# Mutating a minibinder against a PadR domain

A tyrosine flanked by valines on a helix marks the binding site on the target, the N-terminal domain-containing PadR transcription regulator from Thermofilaceae.

Target sequence: METRALTRLKRKTRVEILWLYISSILSEGNSYAYDISRKINERYGFNPGRVLPYVVLGKMESEGLVRSYYAERRKYYALTDKGRQTYCLALEMLRELLQKLPETPCRESASDPKPA

Starting 90-residue binder, the first baseline: GKKKTIELSQPLADFLHALGKLMSDKSEIEEKSVTEEPLEDGTVRPFINFILTLVDEDGNKKIKDIDLVSIDDENIETKAKAIIEEIKSN

Backbone model:
Amino acid sequence: METRALTRLKRKTRVEILWLYISSILSEGNSYAYDISRKINERYGFNPGRVLPYVVLGKMESEGLVRSYYAERRKYYALTDKGRQTYCLALEMLRELLQKLPETPCRESASDPKPA
Amino acid sequence: GKKKTIELSQPLADFLHALGKLMSDKSEIEEKSVTEEPLEDGTVRPFINFILTLVDEDGNKKIKDIDLVSIDDENIETKAKAIIEEIKSN
């Protein structure tokens, strides 16, 4: 059974930073909200919801992280230069955080894990 | 045979996108439920319920419980305009 703290961590690192996952999908090509949501579910293993991706894409556009355009009766999105830079900076921030957190308690129990 | 994920109609998608562009940085949206009602003609009607928490620059919160049904473009546009105007006036 998962602890409540881990459940909160999943929420904080999935839907609450959905813009990060959207950015990762758009870094590989322009797309529309439904397709982006499907790809997030396939690649990252969580359902971003039916409403939230559209709202977050709107917020990202207002911040200059994406641009939108109509094609084939859908609104497509493209990551801007600012969006790519913001994504890369966010990855660096997360990498630095992980590097600063000590793993001492984990090494004694996970030094040679062999899950079945 | 499990639940299907559906693509939202373009008018509804456009509304949600516009809402996102207008919400303040601290404002939040929480998807409460998405259910589907089968109709006699074999199609489905989605019911989407979400909570909108609007936060102004002083930190005051207004909480709105929003029900959306994908029925037709005029109904959605009328509802969307009303919500957008309320956000702009606050």
């Amino acid at each position: 059974m998962e602890t409540r703290a881990l459940t909160r961590l999943k929420r904080k690192t999935r839907v609450e930073i959905l813009w990060l996952y959207i950015s990762s999908i758009l870094s590989e090509g322009n797309s529309y909200a439904y397709d982006i949501s499907r790809k997030i579910n396939e690649r990252y293993g969580f359902n971003p919801g039916r409403v939230l991706p559209y709202v977050v894409l709107g917020k990202m556009e207002s911040e200059g992280l994406v641009r939108s355009y109509y094609a084939e009766r859908r609104k497509y999105y493209a990551l801007t230069d600012k969006g790519r830079q913001t994504y890369c900076l966010a990855l660096e921030m997360l990498r630095e955080l992980l590097q600063k957190l000590p793993e001492t308690p984990c090494r004694e129990s996970a030094s040679d894990p062999k899950p079945a | 045979g499990k639940k299907k994920t559906i693509e939202l109609s373009q008018p509804l998608a456009d509304f949600l996108h516009a809402l996102g562009k207008l919400m303040s940085d601290k404002s939040e949206i929480e998807e409460k439920s998405v259910t589907e009602e089968p109709l006699e003609d074999g199609t489905v009607r989605p019911f989407i319920n979400f909570i909108l928490t609007l936060v102004d620059e002083d930190g005051n919160k207004k909480i709105k419980d929003i029900d959306l049904v994908s029925i037709d473009d005029e109904n959605i546009e009328t509802k969307a305009k009303a919500i957008i105007e309320e956000i702009k006036s606050n």

All structures and binding outcomes here are computed, not measured. Mutations are always in the binder, and target residues are labelled as such.

## 1. Q10->G, H17->Q

In helix 1, Q10 rests against target Y70, while H17 touches target G58 and K75 and hydrogen-bonds to target E61 and Y77. The mutant ranks about level with the baseline and is not kept. G10 loses contact and Q17 lies against target Y54 and Y77, so the original hydrogen bonds seem replaceable.

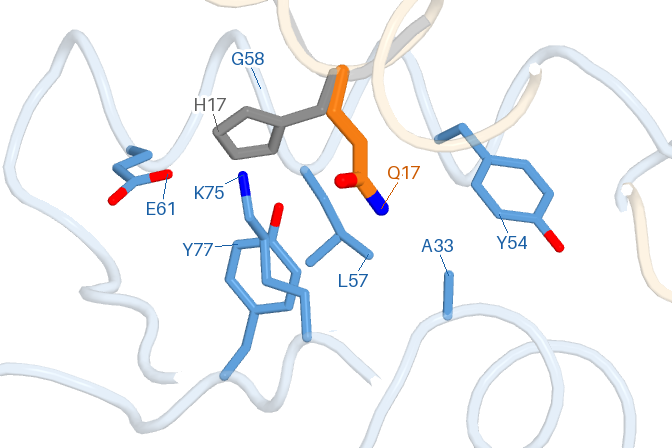
H17->Q near target Y54, E61 and Y77, with the old side chain gray, the new one orange and target residues blue. Dashes in these pictures mark polar contacts in a single prediction; the text goes by what most predictions agree on, which may be fewer bonds.

## 2. E7->Y, H17->N

Loop residue E7 touches target Y34 and forms a salt bridge with target R74; H17 bonds to target E61 and Y77. The pair is predicted to weaken binding. N17 hydrogen-bonds to target K75, Y77 and the Y54 backbone, but Y7 merely leans on target R74. The lost charge pairing may be the cost.

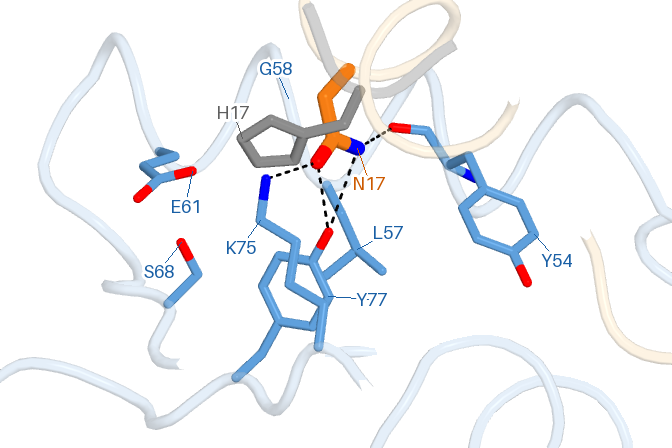
H17->N near target Y54, K75 and Y77.

## 3. G1->N, P46->M

Neither terminal G1 nor P46, in strand 2, has a steady target contact. This mutant ranks better and becomes the baseline. N1 stays unengaged and M46 grazes target R50. Replacing proline may suit the strand, though neither mutation is tested alone.

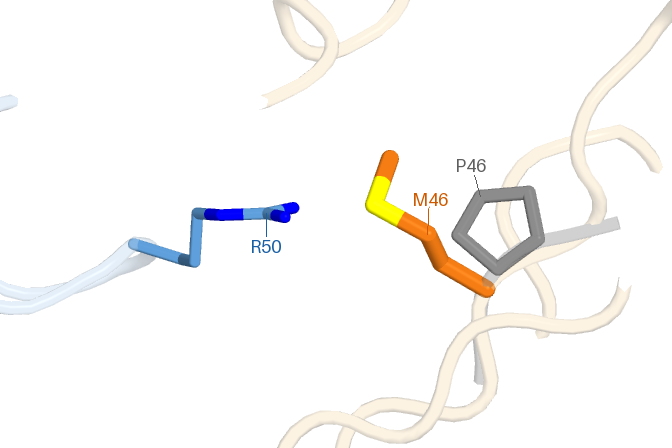
P46->M beside target R50.

## 4. K26->L, N75->E, K88->S

K26, in a loop, and the binder's N75 and K88, in helix 2, make no lasting contact with the target. The combination is computed to be unfavorable. The replacements make none either, so contacts do not explain the result.

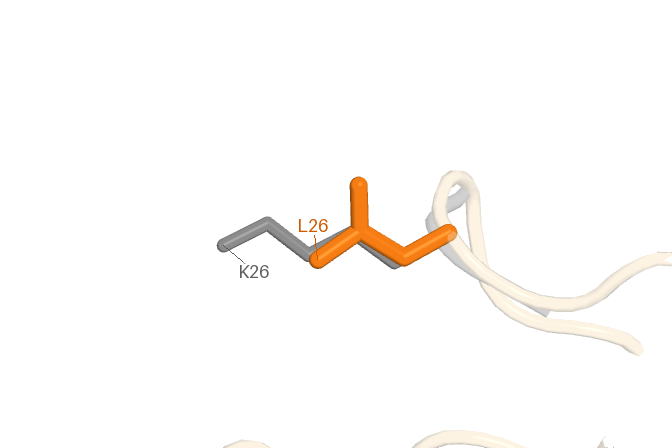
K26->L, with no target residue close enough to draw.

## 5. E7->Q, L16->Q, I29->V

E7 pairs with target R74, L16 in helix 1 nestles against target V51, Y54 and V55, and I29 in strand 1 meets target V55. The mutant ranks far worse. Q7 trades the salt bridge for a hydrogen bond, V29 touches both target valines, and Q16 retains only target V51. A polar amide probably suits this hydrophobic patch poorly.

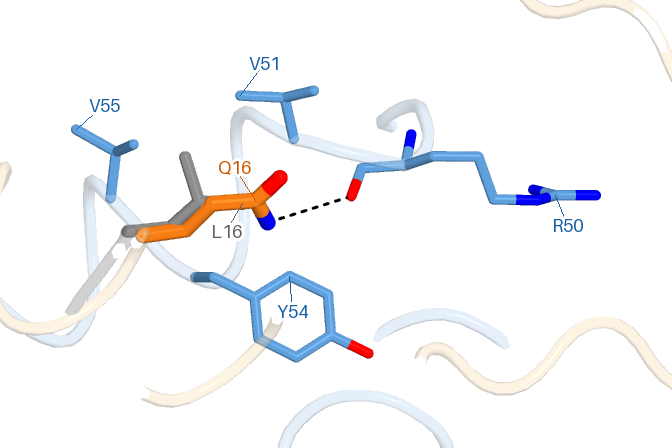
L16->Q near target V51, Y54 and V55.

## 6. E7->Q, V34->I, E36->R

E7 is salt-bridged to target R74; in strand 1, V34 touches target R50 and E36 pairs with its charge. These mutations are predicted to destabilize the complex. I34 keeps its contact, Q7 hydrogen-bonds to target R74, and R36 disengages. Binder E31 takes over pairing with target R50, apparently without making up for the lost acids.

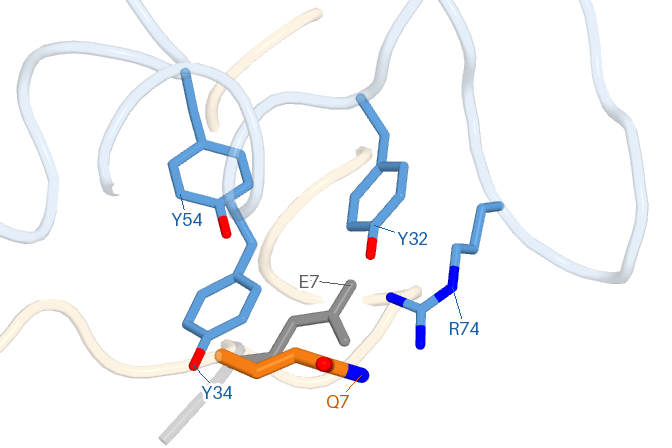
E7->Q near target Y34 and R74.

## 7. G20->V, S27->D, E31->I

G20 in helix 1 makes a backbone hydrogen bond with target K59, which loop residue S27 brushes. E31 in strand 1 hydrogen-bonds to the backbone of target R50 and V51. The mutant is computed to be strongly unfavorable. The model cannot place it reliably, leaving the cause uncertain, but isoleucine cannot form those side-chain bonds and valine may crowd the glycine's space.

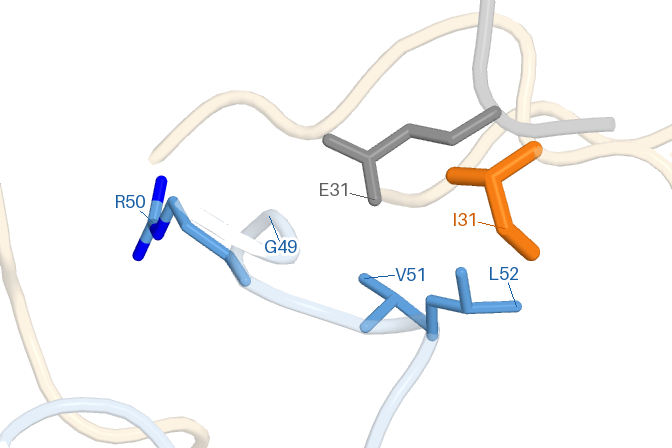
E31->I near target G49, R50 and V51.

## 8. L8->W, S24->W, V34->R

In the loops, L8 lies against target Y54 and S24 skims target K59; V34 touches target R50. Predicted binding weakens sharply. W8 reaches target R50 and Y54, W24 adds little, R34 loses contact, and binder E31 lets go of target R50. Bulk or charge repulsion near that arginine may be responsible.

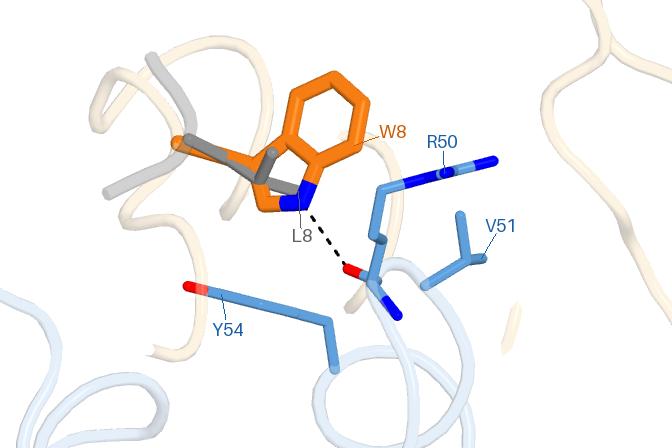
L8->W near target R50, V51 and Y54.

## 9. H17->N, D72->V

H17 bonds to target E61 and Y77, whereas loop residue D72 has no steady partner on the target. The mutant ranks worse. N17 bonds as in mutant 2, and binder D14 loses its hydrogen bond to target Y70. V72 makes no contact, so any effect it has is presumably indirect.

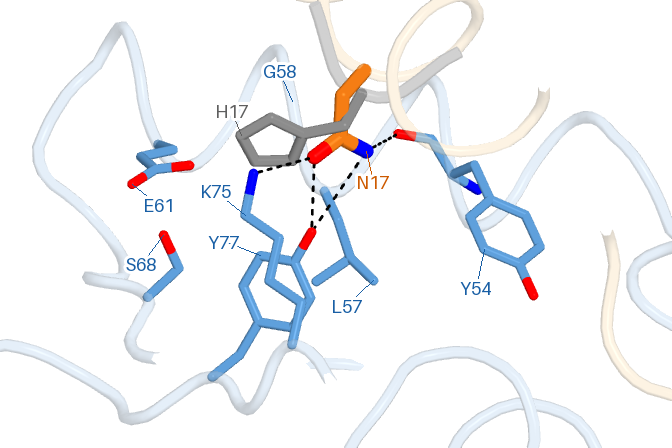
H17->N near target Y54, K75 and Y77.

## 10. E7->Q, L16->P, I48->A

E7 pairs with target R74, L16 covers the hydrophobic patch, and I48 in strand 2 just reaches target V51. The complex is predicted to be greatly destabilized. Q7 disengages, P16 loses target V55, and A48 remains marginal. Proline likely distorts helix 1, while alanine may leave a cavity.

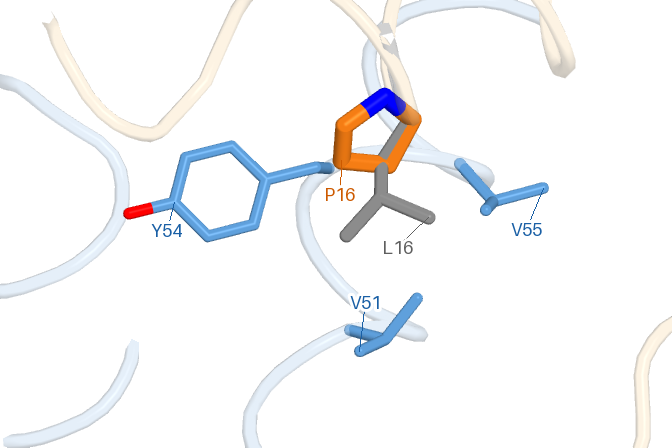
L16->P near target V51, Y54 and V55.

## 11. L8->Q, E31->V, E36->P

L8 contacts target Y54, E31 bonds to the backbone of target R50 and V51, and E36 pairs with target R50. This mutant ranks far below the baseline. Q8 detaches, V31 touches only target V51, and P36 scarcely reaches target R50. Losing both acids plausibly outweighs the new contacts from binder I6 and E7.

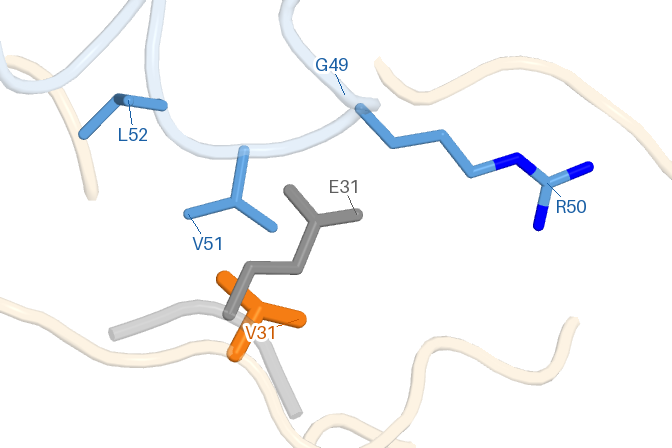
E31->V near target G49, R50 and V51.

## 12. H17->N, I29->V, N75->E

H17 bonds to target E61 and Y77, I29 touches target V55, and binder N75 is off the interface. The trio is predicted to strengthen binding and becomes the baseline. N17 again bonds to target Y54, K75 and Y77, V29 keeps its contact, and E75 makes none. Binder K21 gains a salt bridge with target E61, and binder Q10 replaces D14 in bonding to target Y70. Each mutation has also appeared in a poorer mutant, so the benefit seems to depend on the combination.

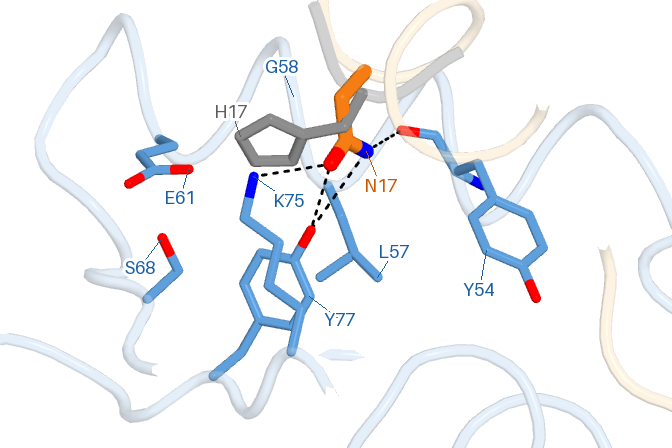
H17->N near target Y54, E61, K75 and Y77.

## 13. V34->L, K61->E

V34 sits against target R50, while binder K61 in strand 3 has no target contact. The outcome is computed to be unfavorable. L34 still meets target R50 and the binder's N-terminus gains contacts, but binder Q10, E31 and F50 each lose one, suggesting a shifted fit.

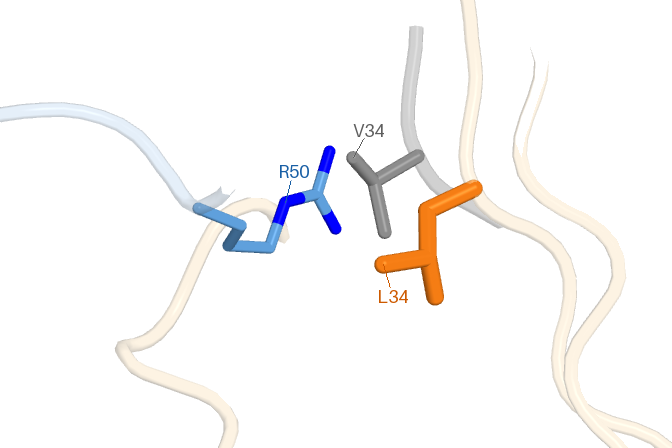
V34->L beside target R50.

## 14. V55->K, I76->V, K79->L

Binder V55 in strand 2 and I76 and K79 in helix 2 all lack steady target contacts. The mutant ranks worse. The interface offers no explanation, although the binder's own packing could be disturbed.

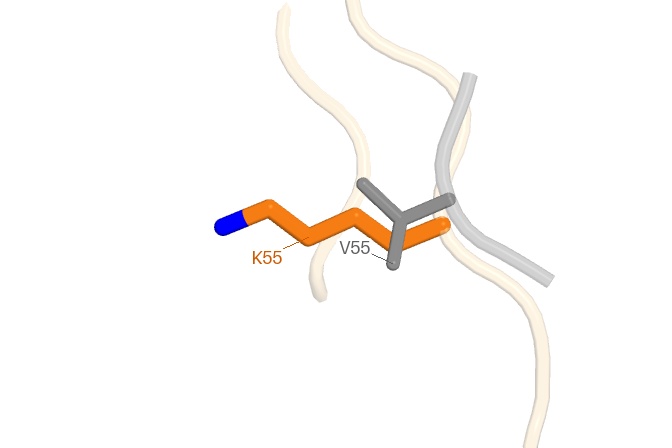
Binder V55->K, with no target residue close enough to draw.

## 15. L16->Q, V29->Y

L16 spans target V51, Y54 and V55, and V29 adjoins target V55. Binding is predicted to weaken greatly. Y29 spreads over target V51, L52 and V55, but Q16 loses target Y54, as in mutant 5. The added aromatic contact does not appear to offset a polar residue on this patch.

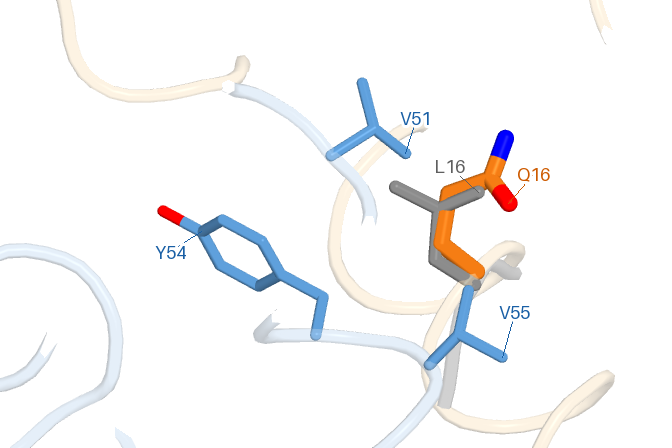
L16->Q near target V51, Y54 and V55.

## 16. V34->L, A80->K, K88->S

V34 touches target R50; A80 and K88 in helix 2 are outside the interface. The mutant is predicted to destabilize the complex. L34 keeps its contact, but binder E31 loses target G49, as in mutant 13, hinting that leucine nudges this neighbor.

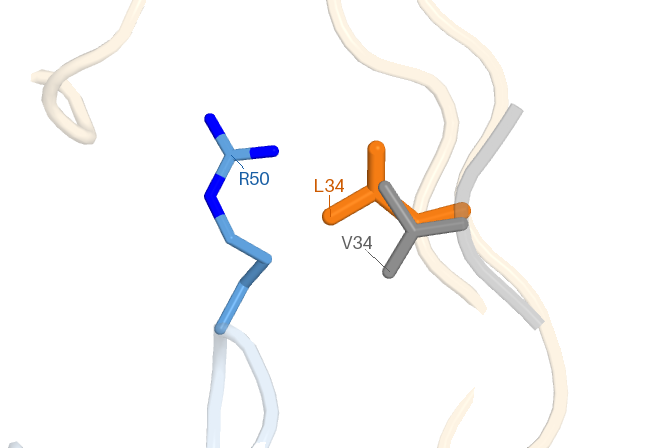
V34->L beside target R50.

## 17. D14->W, L16->I, M23->F

D14 in helix 1 and M23 in a loop lightly touch target Y70 and V55, respectively, and L16 covers the hydrophobic patch. The set is computed to be highly unfavorable. I16 keeps leucine's partners, but neither aromatic engages, and binder Q10 loses target Y70. The added bulk or isoleucine's branching may strain the fit.

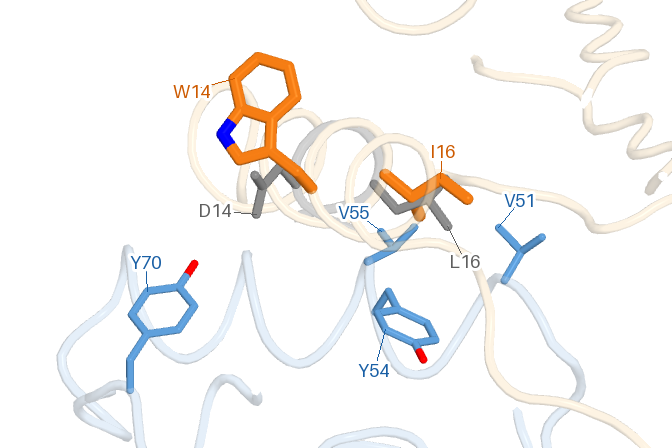
L16->I and D14->W near target V51, Y54, V55 and Y70.

## 18. K32->R, D72->V

Neither K32 in strand 1 nor D72 contacts the target steadily. This mutant ranks worse. The new residues stay unengaged, and binder I6 loses target R50. D72->V also features in mutant 9, so the aspartate may support its loop.

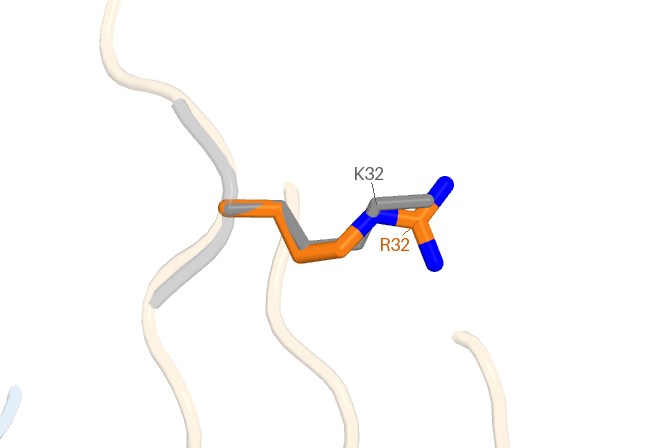
K32->R, with no target residue close enough to draw.

## 19. E7->A, L8->M, M46->F

E7 contacts target Y34 and R74, L8 meets target Y54, and M46 now rests on target R50. The mutations are predicted to weaken binding. M8 extends to target R50 and V51, and binder D14 pairs with target K75. However, A7 forfeits the salt bridge, F46 only grazes target R50, and binder L16 loses target V55, losses that probably dominate.

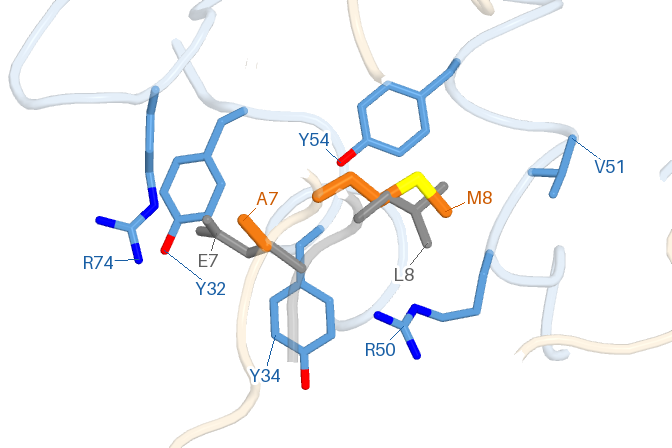
E7->A and L8->M near target Y34, R50, Y54 and R74.

## What the predictions favor

Mutant 12 is the best design, carrying G1->N, H17->N, I29->V, P46->M and N75->E. It ranks far better than the start, and its interface is predicted with confidence.

Final sequence: NKKKTIELSQPLADFLNALGKLMSDKSEVEEKSVTEEPLEDGTVRMFINFILTLVDEDGNKKIKDIDLVSIDDEEIETKAKAIIEEIKSN

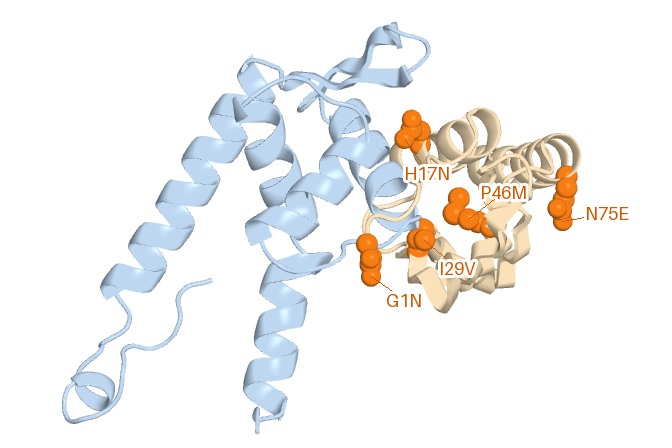
The final complex, with the target pale blue, the binder pale orange and side chains that differ from the start as orange spheres.

Because mutations come in groups, individual preferences are inferences. The predictions favor aliphatic side chains over target V51, Y54 and V55, centered on binder L16 and supported by L8, A13, V29 and the aromatic F50. Acids belong around this patch: binder E7 for target R74, E36 for target R50, and E31 for the backbone of target R50 and V51. Binder V34 and M46 give target R50 nonpolar support. Along helix 1, polar residues fit, with binder Q10 facing target Y70, N17 facing target K75 and Y77, and K21 facing target E61.

The predictions argue against glutamine or proline at binder position 16, removing those acids, placing positive charge beside target R50, and adding bulky aromatics at the interface edge. Distant positions also need care, since mutants confined to them rank worse.